The binder covered a surface of a SnoaL-like domain-containing protein from Helotiales where a glycine-containing loop lay beside two helical stretches. One stretch was rich in threonine, and the other mixed hydrophobic side chains with lysines and glutamates. The binder was a nanobody, numbered here sequentially along its chain, as is the target. All structures and outcomes were computed, and none was tested in the laboratory.

Target sequence: MAASKNNHTLETLWKHMSTLSPTTPLGTLTEITTFFAPTGSFYLHGMTQGPSTSHASLITTLQTLQTYWKIVERKLVTHVEGEDGTIVNAMSNKLLILGKEVNGFAECEVVRFDEDARIKEYLLYCDAAAVKEAFAQKAVEEEE

Starting nanobody: EVQLVESGGGLVQAGGSLRLSCVASGITRISFAMAWYRQPPGNERDWVATIIGSNTFYADSVKGRFTVSRDNAKNTLYLQMNSLEPEDTATYYCWDFERDIWGQGTLVTVSS

Predicted structure:
């Protein structure tokens, strides 16, 4: 079965997200915004900031994210595409959070699209405990 | 018991400045990631600014006017608010990401 345009957009987004680092140039971040509708929202539920709802605020969110987060391995556990084109991916990922390895990080993305296969709403759900632990450990290390 | 207490709110005219403080107690240091949110009257809580280590990030509506900073020796998070506008009227809350605790809030009212 041919992959949907919506799924192609989402998988292309992840290709770009996998290249993020603290030195990622602004042009790369701007390119990521083109996968989103102009008012498309991006929200990492329970993480360090509230939802973005514009390309400009998405750039700020990505700039925040790249200071602490890196995806090492994305493992798709369950993929569902609804009749309305909504994609739900349950994932078990390997991350680096402030350089600390986090394995088997369970998270779920729920992604809605417009008629041009641009992201209208991106929601991520996870239990942030492992991320919070990495932040706490970094704080201790910086005290020397 | 860990507590966050905001202060520095009040009534100010448009164009004015205020500095908010968030003092943490019951801990030896504030968390590596801290944030300010605000809740305008009758509305949902909106993100304002985040500090992660030494890096700072701002909502578009406050960028260039607000500055978040911290003093780890005093267990205090700050929000310097300049060029205040009536739409900045809100109760301002500090948030500790790692501990998932909020302060009780401090009211800022900006008159035209």
């Amino acid at each position: 079965m041919a992959a949907s345009k919506n799924n192609h957009t989402l998988e292309t987004l992840w290709k770009h997200m996998s290249t993020l680092s603290p030195t990622t140039p602004l042009g790369t971040l701007t390119e990521i915004t083109t996968f989103f509708a102009p008012t498309g929202s991006f929200y990492l539920h329970g993480m360090t900031q509230g939802p973005s709802t514009s390309h400009a605020s998405l750039i700020t969110t990505l700039q925040t994210l790249q200071t602490y987060w890196k995806i090492v391995e994305r493992k798709l556990v369950t993929h569902v595409e609804g009749e309305d084109g909504t994609i739900v991916n349950a994932m078990s990922n390997k991350l680096l959070i402030l350089g600390k390895e986090v394995n088997g990080f369970a998270e779920c993305e729920v992604v809605r699209f417009d008629e041009d296969a641009r992201i209208k709403e991106y929601l991520l759900y996870c239990d942030a405990a492992a991320v919070k632990e990495a932040f706490a450990q970094k704080a201790v290390e910086e005290e020397e | 018991e860990v507590q966050l207490v905001e202060s520095g709110g009040g009534l100010v005219q448009a164009g004015g400045s205020l500095r908010l403080s968030c003092v943490a107690s019951g801990i030896t240091r504030i968390s590596f990631a801290m944030a300010w949110y605000r809740q305008p009257p009758g509305n949902e809580r909106d993100w304002v600014a985040t500090i992660i280590g030494s890096n700072t990030f701002y909502a578009d509506s406050v960028k260039g006017r607000f500055t978040v900073s911290r003093d780890n020796a005093k267990n205090t998070l700050y929000l310097q608010m300049n060029s205040l506008e009536p739409e900045d009227t809100a109760t301002y809350y500090c948030w500790d990401f790692e501990r998932d605790i909020w302060g009780q809030g401090t009211l800022v009212t900006v008159s035209s």

Each variant was compared with the parent sequence, meaning the best design up to that point.

The first variant combined Ile52Leu + Phe57Thr + Phe97Tyr + Glu98Thr, and predicted binding was stronger. In CDR2, Leu52 kept the target's Tyr68 and Phe135 while trading Thr48 for Thr64, and Thr57 hydrogen-bonded to the target's Gln49, which phenylalanine could not do. In CDR3, Tyr97 added a hydrogen bond to the target's Gly46 backbone, and position 98 shifted from the target's Phe135 to Ala136. No single mutation could take the credit, and all four entered the parent sequence.

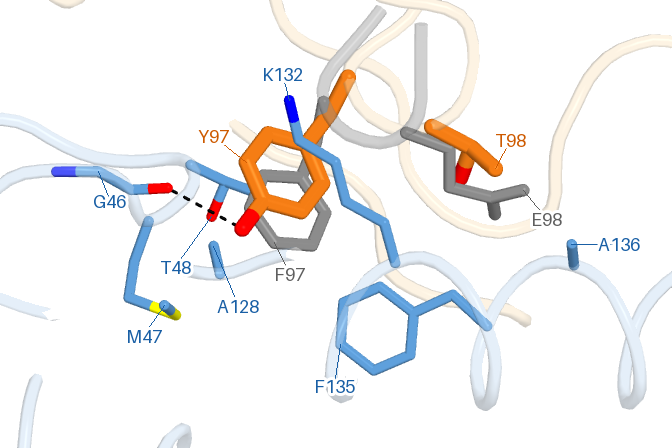
Phe97Tyr and Glu98Thr near Gly46, Phe135 and Ala136, with old side chains gray, new ones orange and target residues blue. These views use one predicted model apiece and draw its polar contacts as dashes; the text follows the consensus of the predictions, so the two can differ.

Phe32Arg, in CDR1, was predicted to destabilize the complex severely. The phenylalanine had rested against the target's Leu98, Phe135 and Lys138. The variant could not be placed reliably, so no new contacts were available to explain the result, and it was dropped.

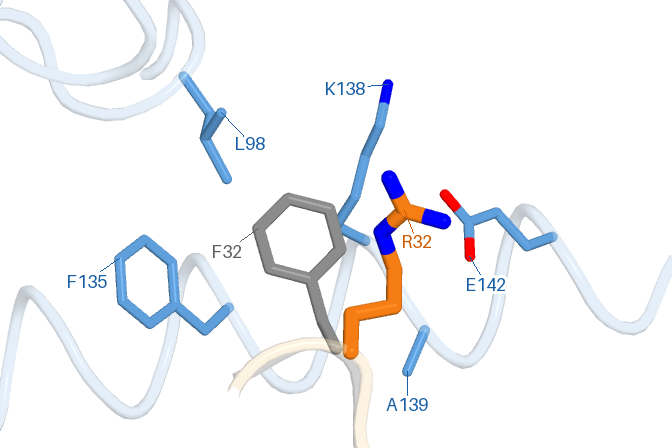
Phe32Arg overlaid on the earlier pose, near the target's Leu98, Phe135, Lys138 and Glu142.

With Leu52Arg, the modelled interface deteriorated. Arginine hydrogen-bonded to the target's Thr48 and still reached Tyr68, but gave up Thr64 and Phe135. A charged group was probably a poor substitute for leucine between these aromatic rings, and leucine stayed.

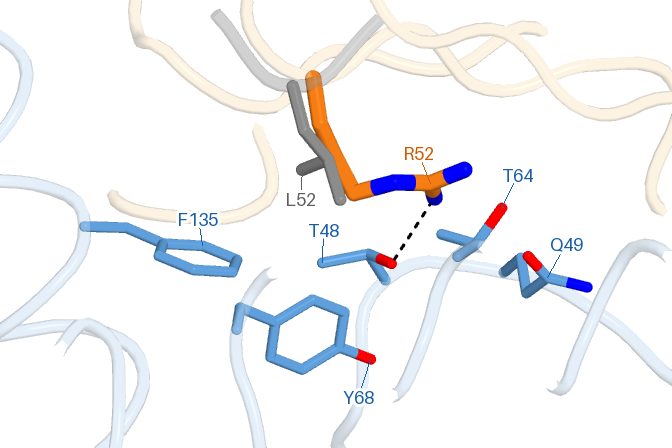
Leu52Arg among the target's Thr48, Thr64, Tyr68 and Phe135.

Arg29Lys left predicted binding essentially unchanged. This CDR1 arginine had touched the target's Glu142 and Glu143 and hydrogen-bonded to the Glu142 backbone, whereas lysine met only Glu143. Either that bond mattered little or a new one, from binder Asn55 to target Thr64, made up for it. Arginine was retained.

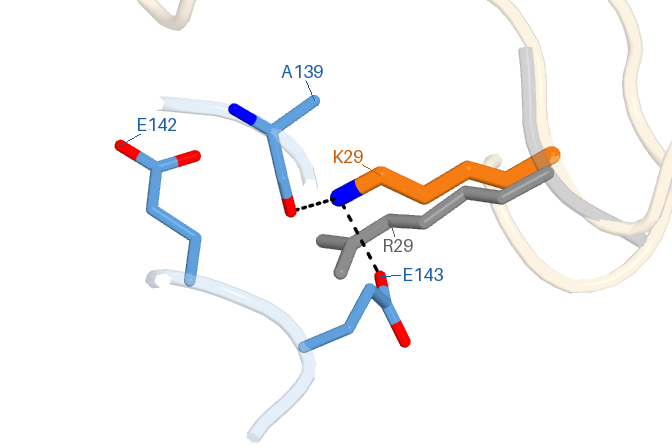
Arg29Lys beside the target's Ala139, Glu142 and Glu143.

Trp95Thr, in CDR3, also made no appreciable difference to the modelled interface. Tryptophan had leaned on the target's Thr48, while threonine found no lasting partner. Gains elsewhere, including contact between binder Leu52 and that same Thr48, may have offset the loss. The parent sequence stood.

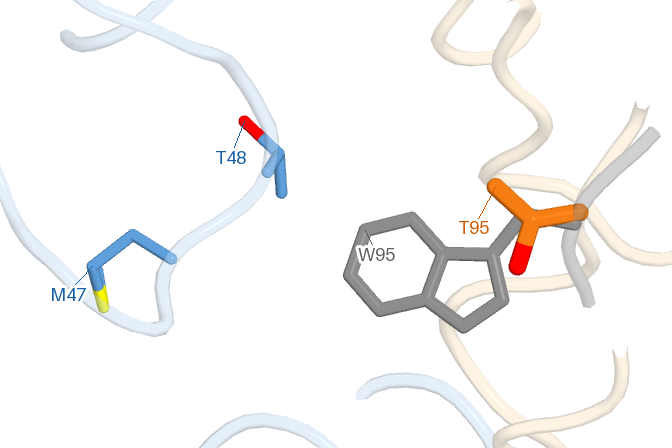
Trp95Thr next to the target's Met47 and Thr48.

Arg29Leu + Thr57Ile + Tyr97Phe + Asp100Gln was expected to reduce affinity sharply, and yielded no trustworthy complex. The set removed the side-chain hydroxyls of Thr57 and Tyr97, which had bonded to the target's Gln49 and Gly46. It also made position 29 hydrophobic and neutralized Asp100, which had grazed the target's Lys132. The effects could not be separated, and the set was discarded.

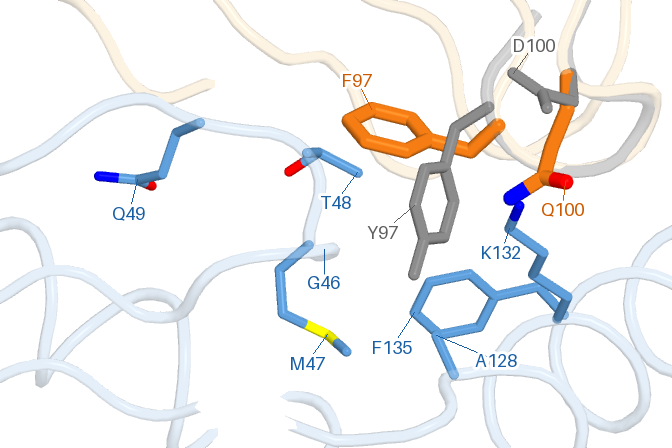
Tyr97Phe and Asp100Gln overlaid on the earlier pose, near the target's Gly46, Met47, Thr48 and Lys132.

For Leu52Ser, predicted binding was weaker. Serine only brushed the target's Thr48 and lost leucine's contacts with Thr64, Tyr68 and Phe135. Together with the arginine result, this suggested that the site needed nonpolar bulk, so leucine again remained.

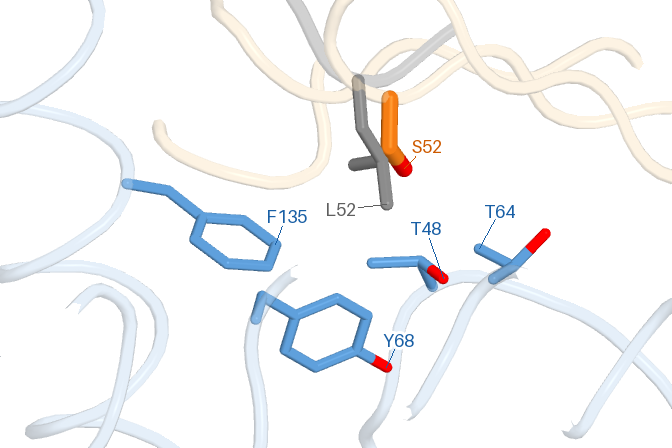
Leu52Ser with the target's Thr48, Thr64, Tyr68 and Phe135.

Asn55Phe + Thr57Ala + Thr98Ala + Asp100Ile was predicted to diminish binding greatly. In the parent sequence, Asn55 had touched the target's Thr67, Thr57 had bonded to Gln49, and Thr98 had met Ala136. Making four polar positions nonpolar left no dependable pose from which to assign blame, and none of the mutations was kept.

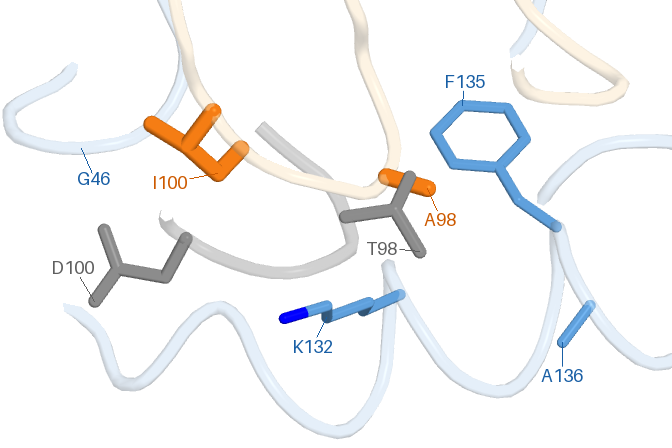
Thr98Ala and Asp100Ile near the target's Gly46, Lys132, Phe135 and Ala136.

With Asn55His, in CDR2, the modelled interface improved. Histidine kept the contact with the target's Thr67 and also lay against Thr64, forming a hydrogen bond to it. A ring that offers both a flat face and polar nitrogens plausibly suited this threonine-rich helix. Binder Thr50 gained a hydrogen bond to target Thr48, although binder Thr57 lost its bond to Gln49. His55 joined the parent sequence.

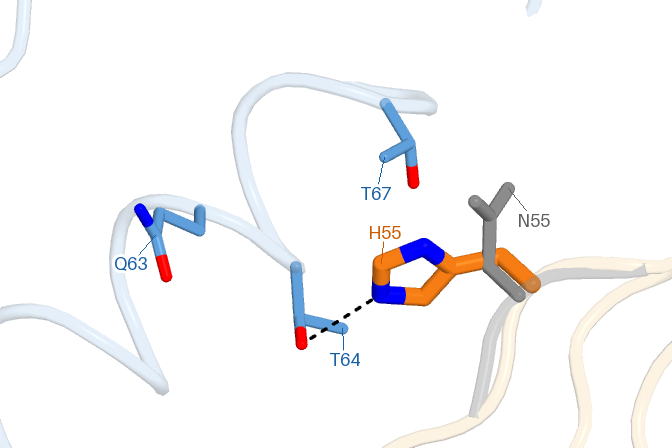
Asn55His against the target's Gln63, Thr64 and Thr67.

Thr98Leu was expected to reduce affinity. Leucine preserved threonine's contacts with the target's Lys132 and Ala136 and added Phe135, so the contacts alone did not explain the decline. Touching more of the target was no guarantee of a better design, and threonine stayed.

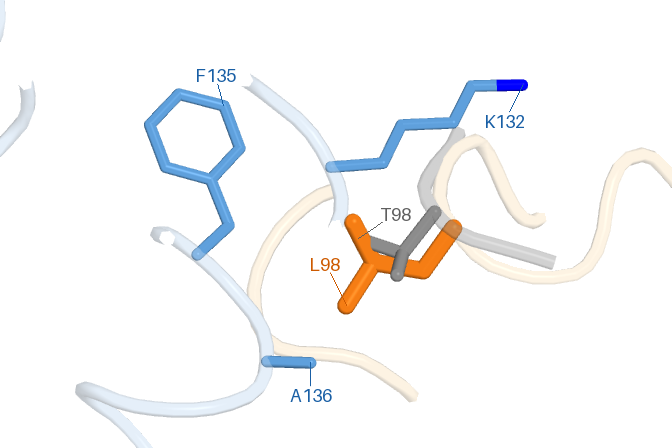
Thr98Leu beside the target's Lys132, Phe135 and Ala136.

Trp95Phe was predicted to destabilize the complex. Phenylalanine did not maintain tryptophan's contact with the target's Thr48, and binder Tyr37 and Thr50 each lost a hydrogen bond to that residue, though binder Asp100 gained a salt bridge with Lys132. Since threonine had been tolerated at position 95 in an earlier parent sequence, lost bulk alone was an unlikely explanation. Tryptophan was kept.

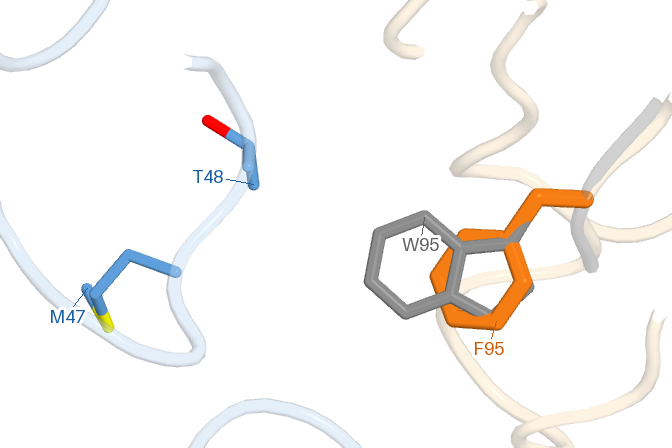
Trp95Phe near the target's Met47 and Thr48.

With Arg29Lys + Ala35Arg + Thr57Met + Thr98Arg, predicted binding was far weaker and no reliable pose emerged. Binder Ala35 had lain just within reach of the target's Thr48, Thr57 against Thr64, and Thr98 against Lys132 and Ala136. Long side chains at these positions may have crowded the interface or brought positive charge too near Lys132, but no culprit was isolated. The variant was set aside.

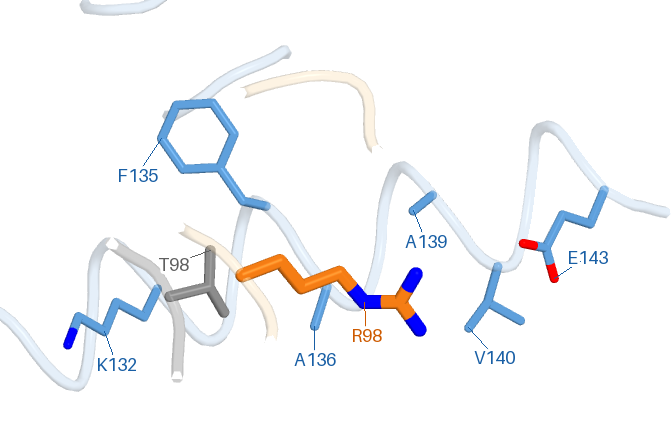
Thr98Arg near the target's Lys132, Phe135, Ala136 and Glu143.

Phe32Arg, now in the parent sequence carrying His55, was predicted to boost binding. Arginine kept phenylalanine's contacts with the target's Leu98 and Phe135, gave up Lys138 and Ala139, and formed a salt bridge with Glu142. Its hydrocarbon stem and charged tip seemed to match a hydrophobic patch with an acidic rim. The earlier Phe32Arg variant differed only at position 55, and the contacts did not explain the reversal, a warning that an outcome can depend on its background. Arg32 was carried forward.

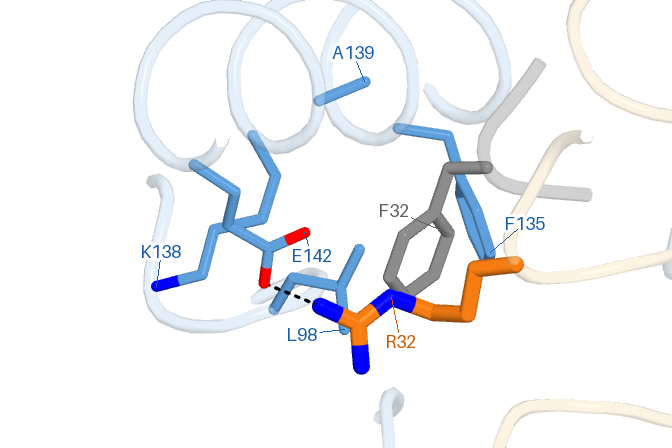
Phe32Arg among the target's Leu98, Phe135, Lys138 and Glu142.

With Thr98Ser, the modelled interface deteriorated markedly. Lacking threonine's methyl group, serine kept the target's Phe135 but lost Ala136. Neighboring binder Tyr97 also lost its close fit against the target's Gly46 and its backbone hydrogen bond to Lys132. Threonine may therefore have helped to position CDR3, and it was retained.

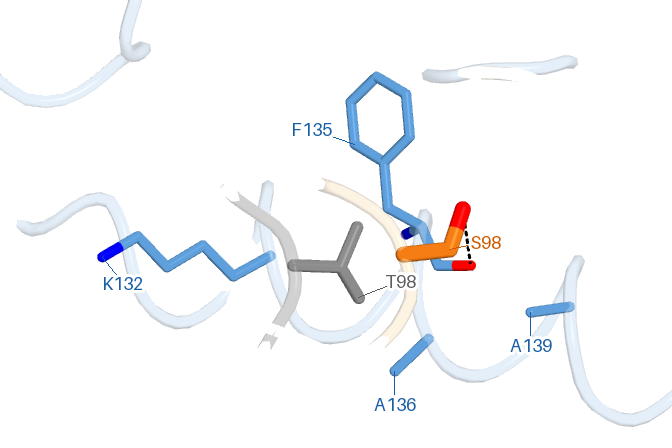
Thr98Ser beside the target's Lys132, Phe135 and Ala136.

Arg32Leu + His55Phe + Thr57Phe + Tyr97Phe was predicted to diminish binding drastically, and the nanobody could not be positioned with confidence. The set removed the groups behind the salt bridge to the target's Glu142 and the hydrogen bonds to Gly46 and Gln49, the latter present again in this parent sequence. Those combined losses were a plausible cause, and the variant was dropped.

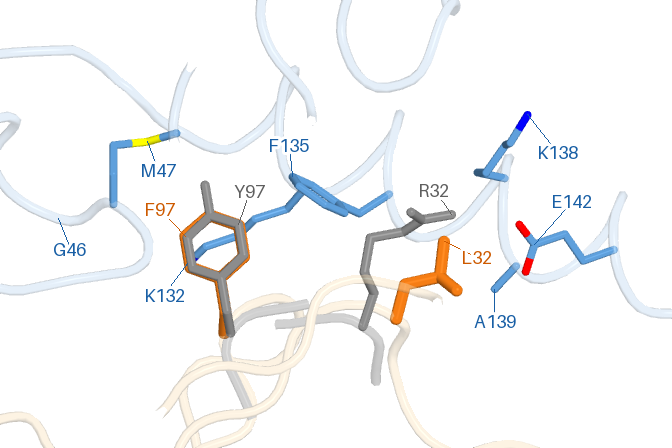
Tyr97Phe and Arg32Leu near the target's Gly46, Met47, Phe135 and Glu142.

Arg29Ile was expected to leave affinity about the same. Arginine by now only skimmed the target's Glu143, and isoleucine made no persistent contact. Binder Arg32 lost its contacts, including the salt bridge, while binder Ser31 hydrogen-bonded to the target's Glu142, suggesting that this edge of the interface could rearrange at little cost. The parent sequence was unchanged.

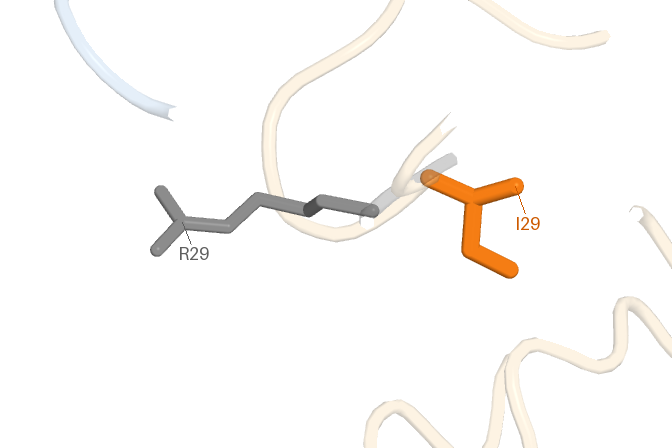
Arg29Ile with the old binder laid onto the new pose, and no target residue close enough to be drawn.

Tyr97Leu was predicted to destabilize the complex profoundly, leaving no credible pose. Tyrosine had spanned the target's loop at Gly46, Met47 and Thr48 and its helix at Val131, Lys132 and Phe135, with hydrogen bonds on both sides. Shorter, and with neither ring nor hydroxyl, leucine probably could not bridge the two. Tyrosine stayed.

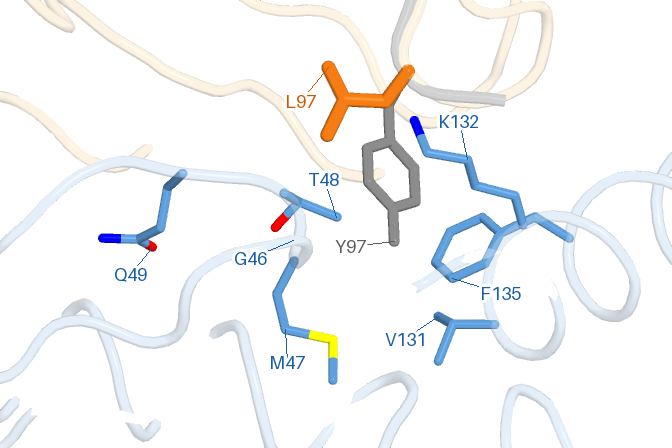
Tyr97Leu overlaid on the earlier pose, among the target's Gly46, Met47, Thr48, Val131, Lys132 and Phe135.

For Thr98Val, predicted binding was weaker. Valine, nearly the same shape as threonine, kept the target's Phe135 and Ala136, but binder Tyr97 lost touch with Val131. Alongside the serine and leucine results, this suggested that both the hydroxyl and the branched shape mattered, although no hydrogen bond from Thr98 to the target was seen. Valine was not adopted.

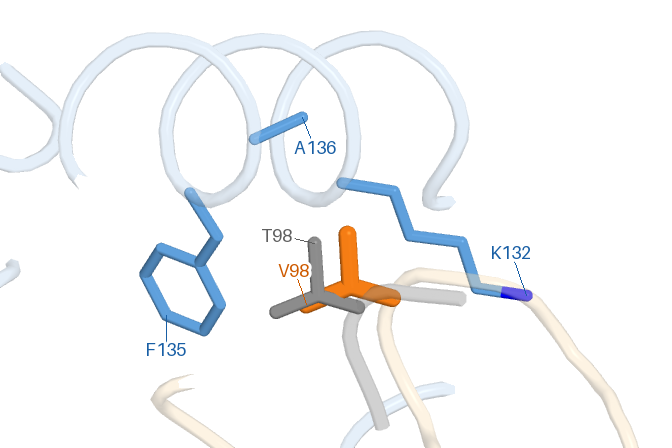
Thr98Val beside the target's Lys132, Phe135 and Ala136.

The best design overall carried Phe32Arg + Ile52Leu + Asn55His + Phe57Thr + Phe97Tyr + Glu98Thr. Its interface was modelled with confidence, and its predicted binding was far stronger than that of the starting nanobody.

Final nanobody: EVQLVESGGGLVQAGGSLRLSCVASGITRISRAMAWYRQPPGNERDWVATILGSHTTYADSVKGRFTVSRDNAKNTLYLQMNSLEPEDTATYYCWDYTRDIWGQGTLVTVSS

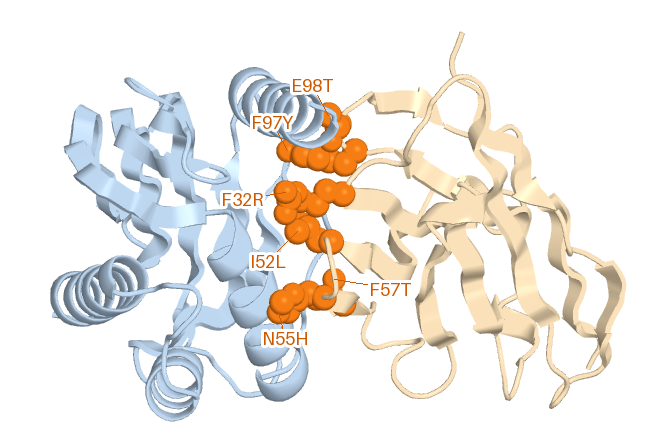
The final complex, with the target pale blue, the binder pale orange and side chains that differ from the start shown as orange spheres.

For this target, the predictions favored a tyrosine at binder position 97 to link the Gly46 loop with the Phe135 helix, and a threonine beside it at 98. In CDR2 they favored nonpolar bulk at 52, against the target's Tyr68 and Phe135, and a polar ring at 55, against Thr64 and Thr67. Threonine at 57 fitted near the target's Gln49, though it was never tested alone. Arginine at 32, reaching toward the target's Glu142, was favored only with His55 present. Binder Trp47, Thr50 and Asp60 also engaged the target's loop but were never varied, while position 29 tolerated both lysine and isoleucine.

The predictions argued against a charged or small polar residue at 52, phenylalanine at 95, leucine at 97, and leucine, serine or valine at 98. They also disfavored replacing several polar side chains with nonpolar ones at once, on a surface that appeared to reward hydrophobic packing and hydrogen bonding together.